# Substitutions in a nanobody against a Hyphomicrobiales DUF4242 domain-containing protein

The starting design was a 118-residue nanobody modelled against a DUF4242 domain-containing protein from Hyphomicrobiales.

Target sequence: MASYYVVQSFTSGKSGTFPDTPIQAQSVDQARRLAQRLAAKKEMVIAFMRDGNPKTGDYGDPKLIFAYGKELPEELADMEKV

Starting nanobody: QVQLVESGGGLVQPGGSLRLSCAASGFTLSDYIMIWVRQAPGKGPEWIAYIYDFIKLTRDDSTKGRFTISRDNAKNTLYLQMTSLKPEDTALYYCARPTDDGSGSYYRGPGTQVTVSS

Predicted complex (target, then binder):
């Protein structure tokens, strides 16, 4: 069983909001802490993970670690939260 | 060898619909952030939709409820479904993949023109 963790943030600029390069974290705790720090200065931050089996390549549905922002995607409301 | 080629634009009446396509080659589209951007005459570029993994976002302030981003991984193709088109939507539309180097640069196609005229 292996997991991956992603923090996606969005920067507000003069031409609107733009996605940043996603950051891969090494744990739920690391992803949450990074996302919380980014939320202080970013327009939107979404941190999520997936569990999977690297032997088979099967990965499960995404699980939400942290979300911040004015108009978050509606899909987040139904995600399992960690 | 990253290449993006848009299609599906054209002249349409207000209230009409168009589906734009962005054919990608040289990379696997589902592994990357992809965005749709538009640029109207005399204005700067405006991002309008974003997809990464399961996350899809459309800008609320100008296109909410009217534009939907999607992709077909088997065809390595990105889509923008546009409905209820308005003259204000007239622009050159292009898809883009931000570069991985943090520079703010992106790969883009030449774009497809959408003209909405009453």
């Amino acid at each position: 069983m292996a997991s991956y963790y992603v923090v996606q943030s969005f920067t507000s600029g003069k031409s609107g909001t733009f996605p940043d390069t996603p950051i891969q974290a090494q744990s739920v705790d690391q992803a949450r802490r990074l996302a919380q720090r980014l939320a202080a200065k970013k327009e939107m931050v979404i941190a999520f993970m997936r569990d999977g089996n690297p032997k088979t390549g099967d990965y499960g549905d995404p699980k939400l670690i942290f979300a911040y922002g004015k108009e978050l995607p509606e899909e987040l409301a139904d995600m399992e939260k960690v | 060898q990253v290449q993006l080629v848009e299609s599906g634009g054209g002249l349409v009446q207000p209230g009409g619909s168009l589906r734009l396509s962005c054919a990608a080659s040289g990379f696997t589209l589902s592994d990357y952030i992809m965005i749709w951007v538009r640029q109207a005459p005399g204005k700067g570029p405006e991002w309008i939709a974003y997809i990464y993994d399961f996350i899809k976002l459309t800008r609320d302030d100008s296109t909410k409820g009217r534009f939907t981003i999607s992709r077909d991984n088997a065809k390595n193709t990105l889509y923008l479904q546009m409905t209820s088109l308005k003259p204000e939507d007239t622009a050159l539309y292009y898809c883009a993949r931000p570069t991985d180097d943090g520079s703010g640069s992106y790969y883009r196609g030449p774009g497809t023109q959408v003209t909405v005229s009453s």

Most of the interface came from the binder's CDR2. Its Tyr50 hydrogen-bonded to target Gln8, its Asp53 formed a salt bridge with target Arg50, and its Phe54, Ile55 and Leu57 covered a hydrophobic surface including target Phe10, Ile46 and Phe48. Binder Ile33, Ile35 and Trp47 lay along the target stretch from Thr17 to Pro22.

Residues are numbered sequentially along each chain, not by an antibody scheme. All structures and binding changes were computed, not measured. Each mutant was compared with the parent sequence, the best design at that point.

## CDR2 and CDR1 on the target's strands

The first mutant combined Asp53 to Ile with Arg59 to Leu. Asp53 had contacted target Phe48 and Arg50, while Arg59 had grazed target Ser15 and Gly16. In this binder, the pair reduced predicted binding, and no reliable pose emerged. Losing the salt bridge may have contributed, but neither substitution was tested alone.

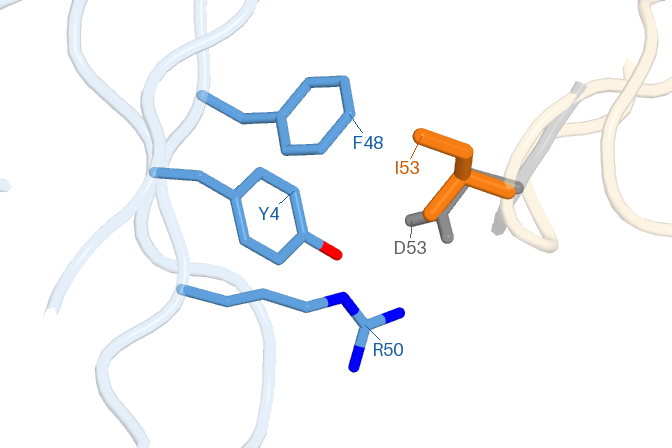
Asp53 to Ile, overlaid on the earlier pose near target Tyr4, Phe48 and Arg50, with the old side chain gray, the new one orange and target residues blue. Throughout, dashed lines are the polar contacts of just the one model drawn; the text goes by what most predictions agree on, which may be fewer bonds.

Tyr50 to Gln replaced a ring that hydrogen-bonded to target Gln8 and rested against target Phe10 and Pro19. According to the structural model, this greatly decreased binding. The mutant could not be placed with confidence; glutamine can form hydrogen bonds but probably could not replace the ring's packing.

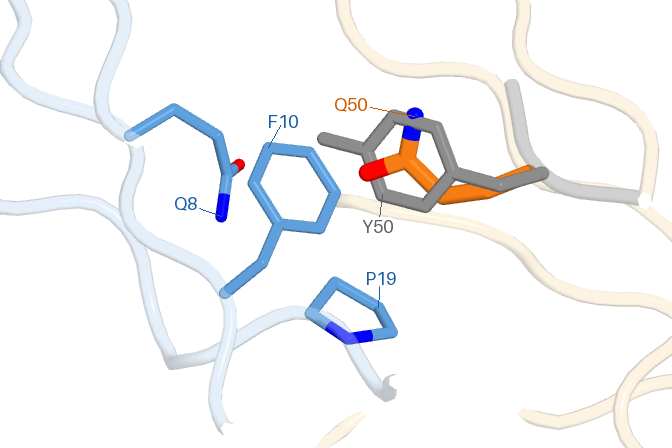
Tyr50 to Gln, with target Gln8, Phe10 and Pro19.

Ile55 to Val shortened a side chain touching target Ile46 and Phe48. Predicted binding improved, and the substitution was carried forward. Val55 met target Phe48 and Pro62 in a shifted pose, where binder Ile35, Val37 and Pro45 gained contacts with target Pro19, Phe18 and Ser15, respectively, and binder Phe54 left target Phe48 and Leu76. The smaller residue may have let the nanobody settle more favorably.

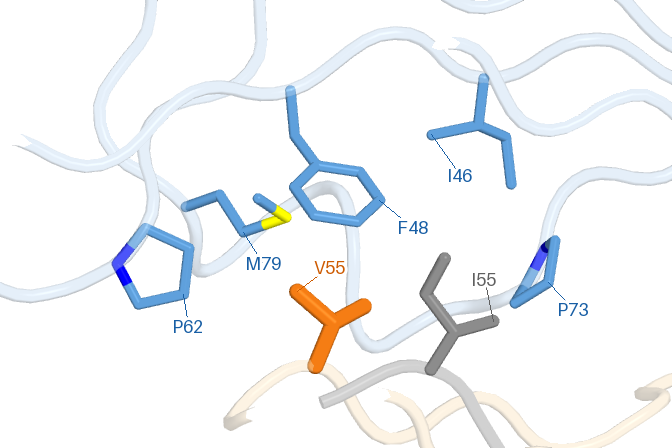
Ile55 to Val, with target Ile46, Phe48 and Pro62.

Ile33 to Val was paired with Phe54 to Gly. Ile33 had touched target Pro19 and Pro22, and Phe54 now lay against target Arg50. Swapped into the parent sequence, the pair boosted modelled binding, and both were kept. Val33 retained both prolines, while Gly54 made little contact. Binder Tyr52, Asp100 and the Asp53 backbone gained hydrogen bonds to target Gln24, Thr21 and Arg50, respectively, although Asp53 lost one to target Tyr4. Reduced bulk may have allowed a closer fit, with neither substitution's share known.

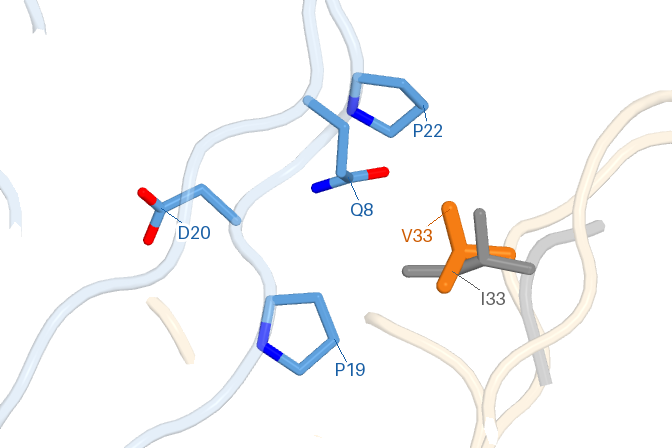
Ile33 to Val, with target Pro19 and Pro22.

## CDR2 at the target's helix and neighboring strands

Thr58 to His altered a residue whose backbone and side chain both hydrogen-bonded to target Glu75. In this binder, it left predicted binding about the same and was not kept. Histidine made both bonds, which probably explained the tolerance, although binder Leu57 lost contact with target Leu76.

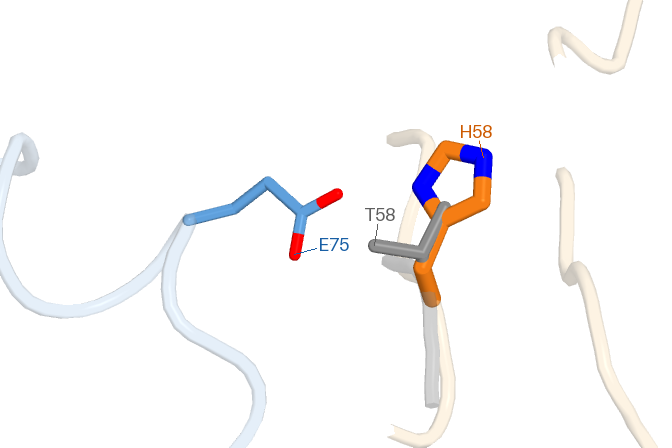
Thr58 to His, with target Glu75.

Leu57 to Tyr enlarged a side chain seated against target Pro73 and Leu76. According to the model, binding decreased sharply. No dependable pose was found; the larger, more polar ring may not have fitted beside the helix.

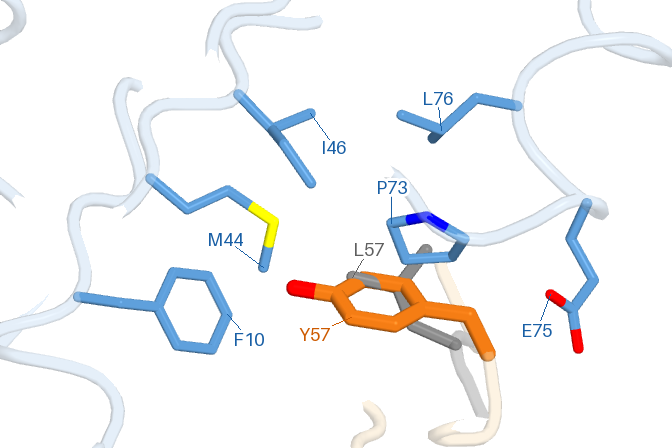
Leu57 to Tyr, with target Phe10, Met44, Pro73 and Leu76.

Thr58 to Val and Asp100 to Glu changed the hydrogen-bond partners of target Glu75 and Thr21, respectively. Computed binding of the target deteriorated. Val58, lacking a hydroxyl, kept only its backbone bond, and Glu100 found no stable contact. Either loss could have been responsible.

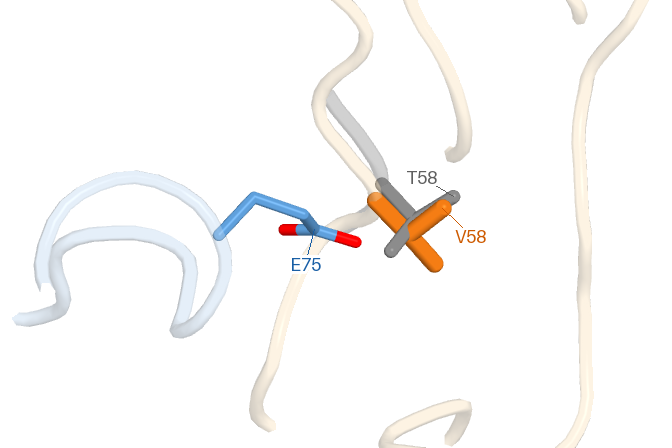
Thr58 to Val, with target Glu75.

Asp53 to Gln neutralized a residue whose backbone hydrogen-bonded to target Arg50. Introduced into the parent sequence, it did not appreciably alter predicted binding, and aspartate stayed. Glutamine kept that bond and added side-chain hydrogen bonding and packing with the arginine, while binder Leu57 lost target Leu76. The gains and losses may have balanced.

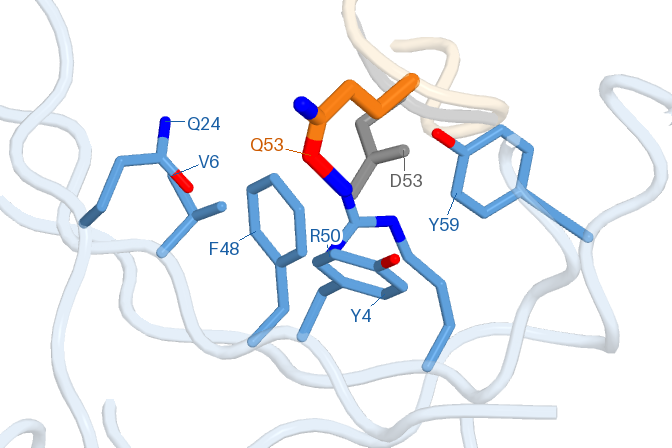
Asp53 to Gln, with target Tyr4, Phe48 and Arg50.

Tyr52 to Trp was combined with Leu57 to Ala. Tyr52 had touched target Val6 and Pro22 and hydrogen-bonded to target Gln24; Leu57 had covered target Pro73 and Leu76. In this binder, the pair greatly reduced expected binding and left the pose uncertain. Crowding by tryptophan, its lack of a hydroxyl, or a gap left by alanine were all plausible causes.

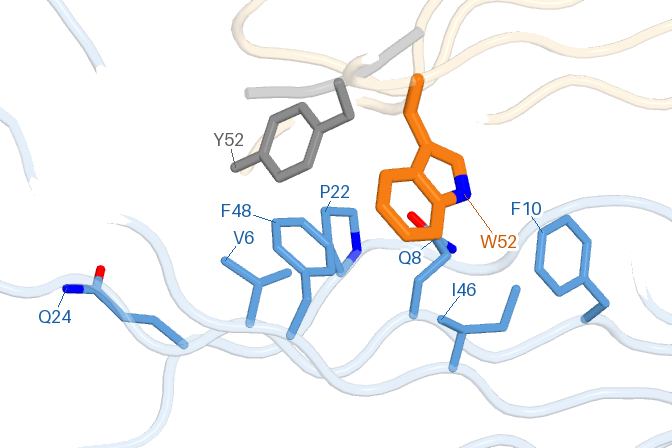
Tyr52 to Trp, with target Val6, Pro22 and Gln24.

## Around target Pro19, Thr21 and Pro22

Tyr50 to Val removed the ring contacting target Gln8, Phe10 and Pro19. The structural model indicated a large decrease in binding and gave no trustworthy pose. Together with the glutamine mutant, this suggested that neither polarity nor hydrophobicity in a smaller residue could replace tyrosine's combination of ring and hydroxyl.

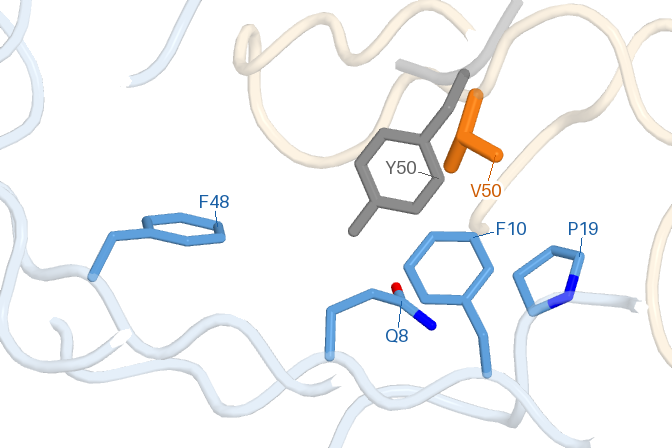
Tyr50 to Val, with target Gln8, Phe10 and Pro19.

Val33 to Gly deleted the side chain lying against target Pro19 and Pro22. Predicted binding deteriorated severely. Glycine only brushed the prolines, and binder Asp53 and Tyr106 lost hydrogen bonds to target Arg50 and Pro19. New packing elsewhere, including binder Ala96 against target Phe18, apparently did not compensate.

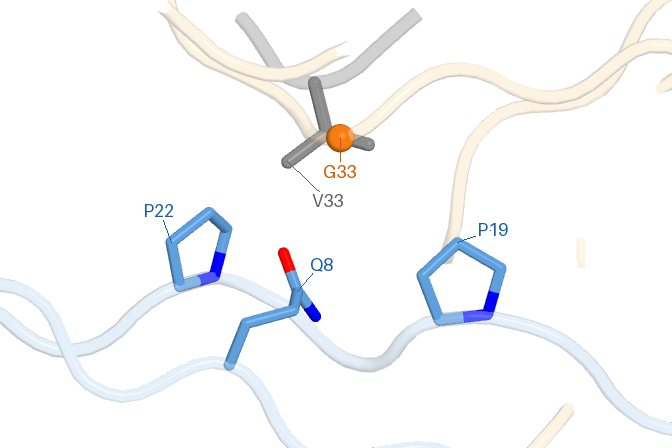
Val33 to Gly, with target Gln8, Pro19 and Pro22.

Pro98 to Asp changed a CDR3 residue with no persistent target contact. Swapped into the parent sequence, it boosted predicted binding and was carried forward. Asp98 packed against and hydrogen-bonded to target Thr21, which binder Asp100 released. Position 98 was probably better placed to engage this threonine.

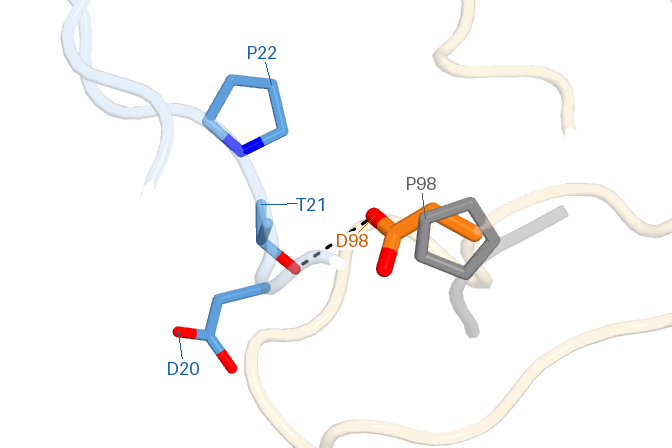
Pro98 to Asp, with target Asp20, Thr21 and Pro22.

## Charged and polar positions in CDR2 and CDR3

Lys56 to Pro replaced a residue in only marginal contact with target Glu75. In this binder, it strongly reduced computed binding. Proline was equally peripheral, but binder Asp53 lost its salt bridge to target Arg50 and its packing with target Phe48, and binder Leu57 lost target Leu76. Proline may have distorted the loop as well as removing a positive charge.

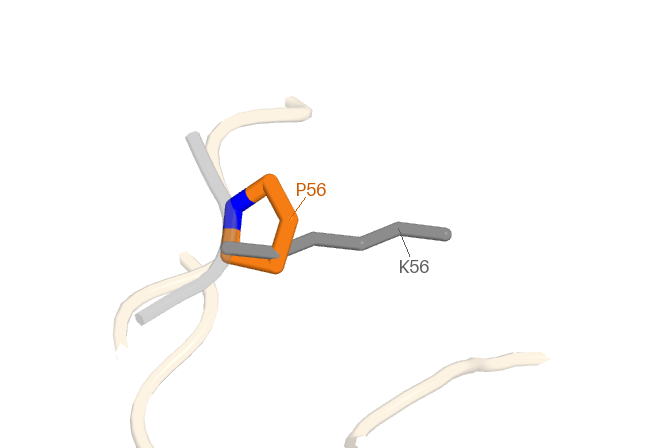
Lys56 to Pro, with no target residue close enough to draw.

Lys56 to Asp reversed the charge at the same position, on the fringe of target Glu75. According to the model, binding decreased greatly. The contacts were unchanged and did not explain this. Longer-range repulsion from target Glu71, Glu74 and Glu75 was a possible cause.

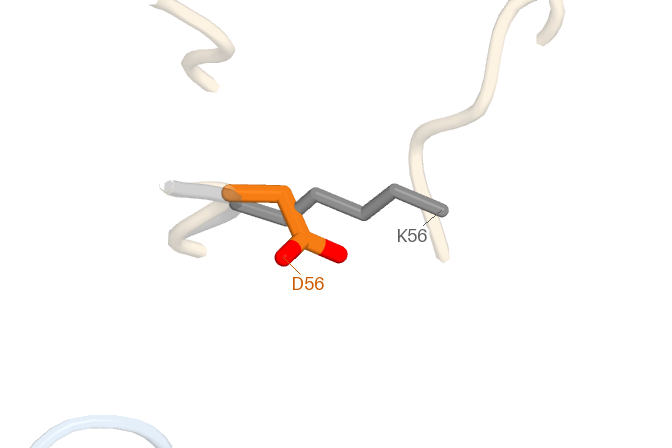
Lys56 to Asp, with no target residue near enough to show.

Lys56 to Asn, again beside target Glu75, was paired with Asp98 to Tyr, at the hydrogen bond to target Thr21. Modelled binding deteriorated. Asn56 scarcely reached the target, and Tyr98 lay against target Asp20 and Thr21 without the hydrogen bond. The missing bond, the missing positive charge or both may have mattered.

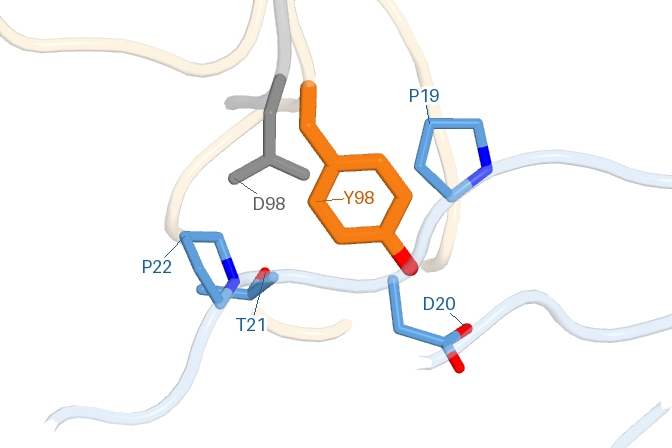
Asp98 to Tyr, with target Asp20 and Thr21.

Tyr52 to Glu replaced the ring contacting target Val6, Pro22 and Gln24. Placed in the parent sequence, it severely impaired predicted binding. Glutamate instead touched target Phe48 and formed a salt bridge with target Arg50, while binder Val33 lost target Pro19 and binder Asp53 lost target Phe48. The salt bridge, even with a new bond from binder Asp98 to the target Thr21 backbone, apparently could not replace the aromatic fit.

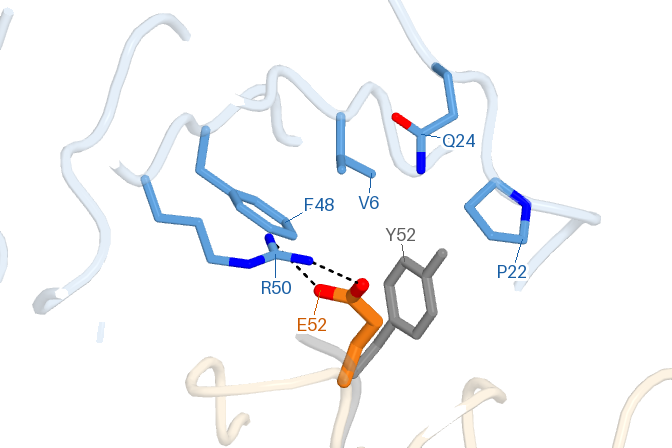
Tyr52 to Glu, with target Val6, Pro22, Gln24, Phe48 and Arg50.

## The whole interface

The best design carried Ile33 to Val, Phe54 to Gly, Ile55 to Val and Pro98 to Asp. It had a confidently modelled interface and was predicted to bind far better than the starting design.

Final nanobody: QVQLVESGGGLVQPGGSLRLSCAASGFTLSDYVMIWVRQAPGKGPEWIAYIYDGVKLTRDDSTKGRFTISRDNAKNTLYLQMTSLKPEDTALYYCARDTDDGSGSYYRGPGTQVTVSS

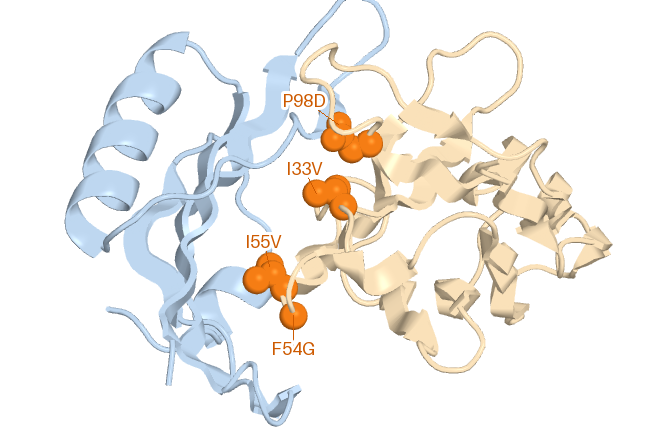
The final complex, with the target pale blue, the binder pale orange and side chains that differ from the start as orange spheres.

The predictions favored tyrosines at binder positions 50 and 52, combining ring packing with hydrogen bonds to target Gln8 and Gln24. Around them, they favored modest aliphatic side chains: Val33 on target Pro19 and Pro22, Val55 on target Phe48 and Pro62, and Leu57 on target Pro73 and Leu76. Binder Gly54 was supported only jointly with Val33. Binder Ile35, Val37, Pro45, Trp47 and Tyr106 added packing around target Thr17 to Pro19 but were never varied.

Among the binder's polar positions, the predictions favored aspartate at 98 for target Thr21 and lysine at 56 near the target's acidic helix. They accepted threonine or histidine at 58, both hydrogen-bonding to target Glu75, and aspartate or glutamine at 53 beside target Arg50. They argued against replacing either tyrosine, removing the side chain at 33, placing a bulky ring at 57, or putting proline or a negative charge at 56.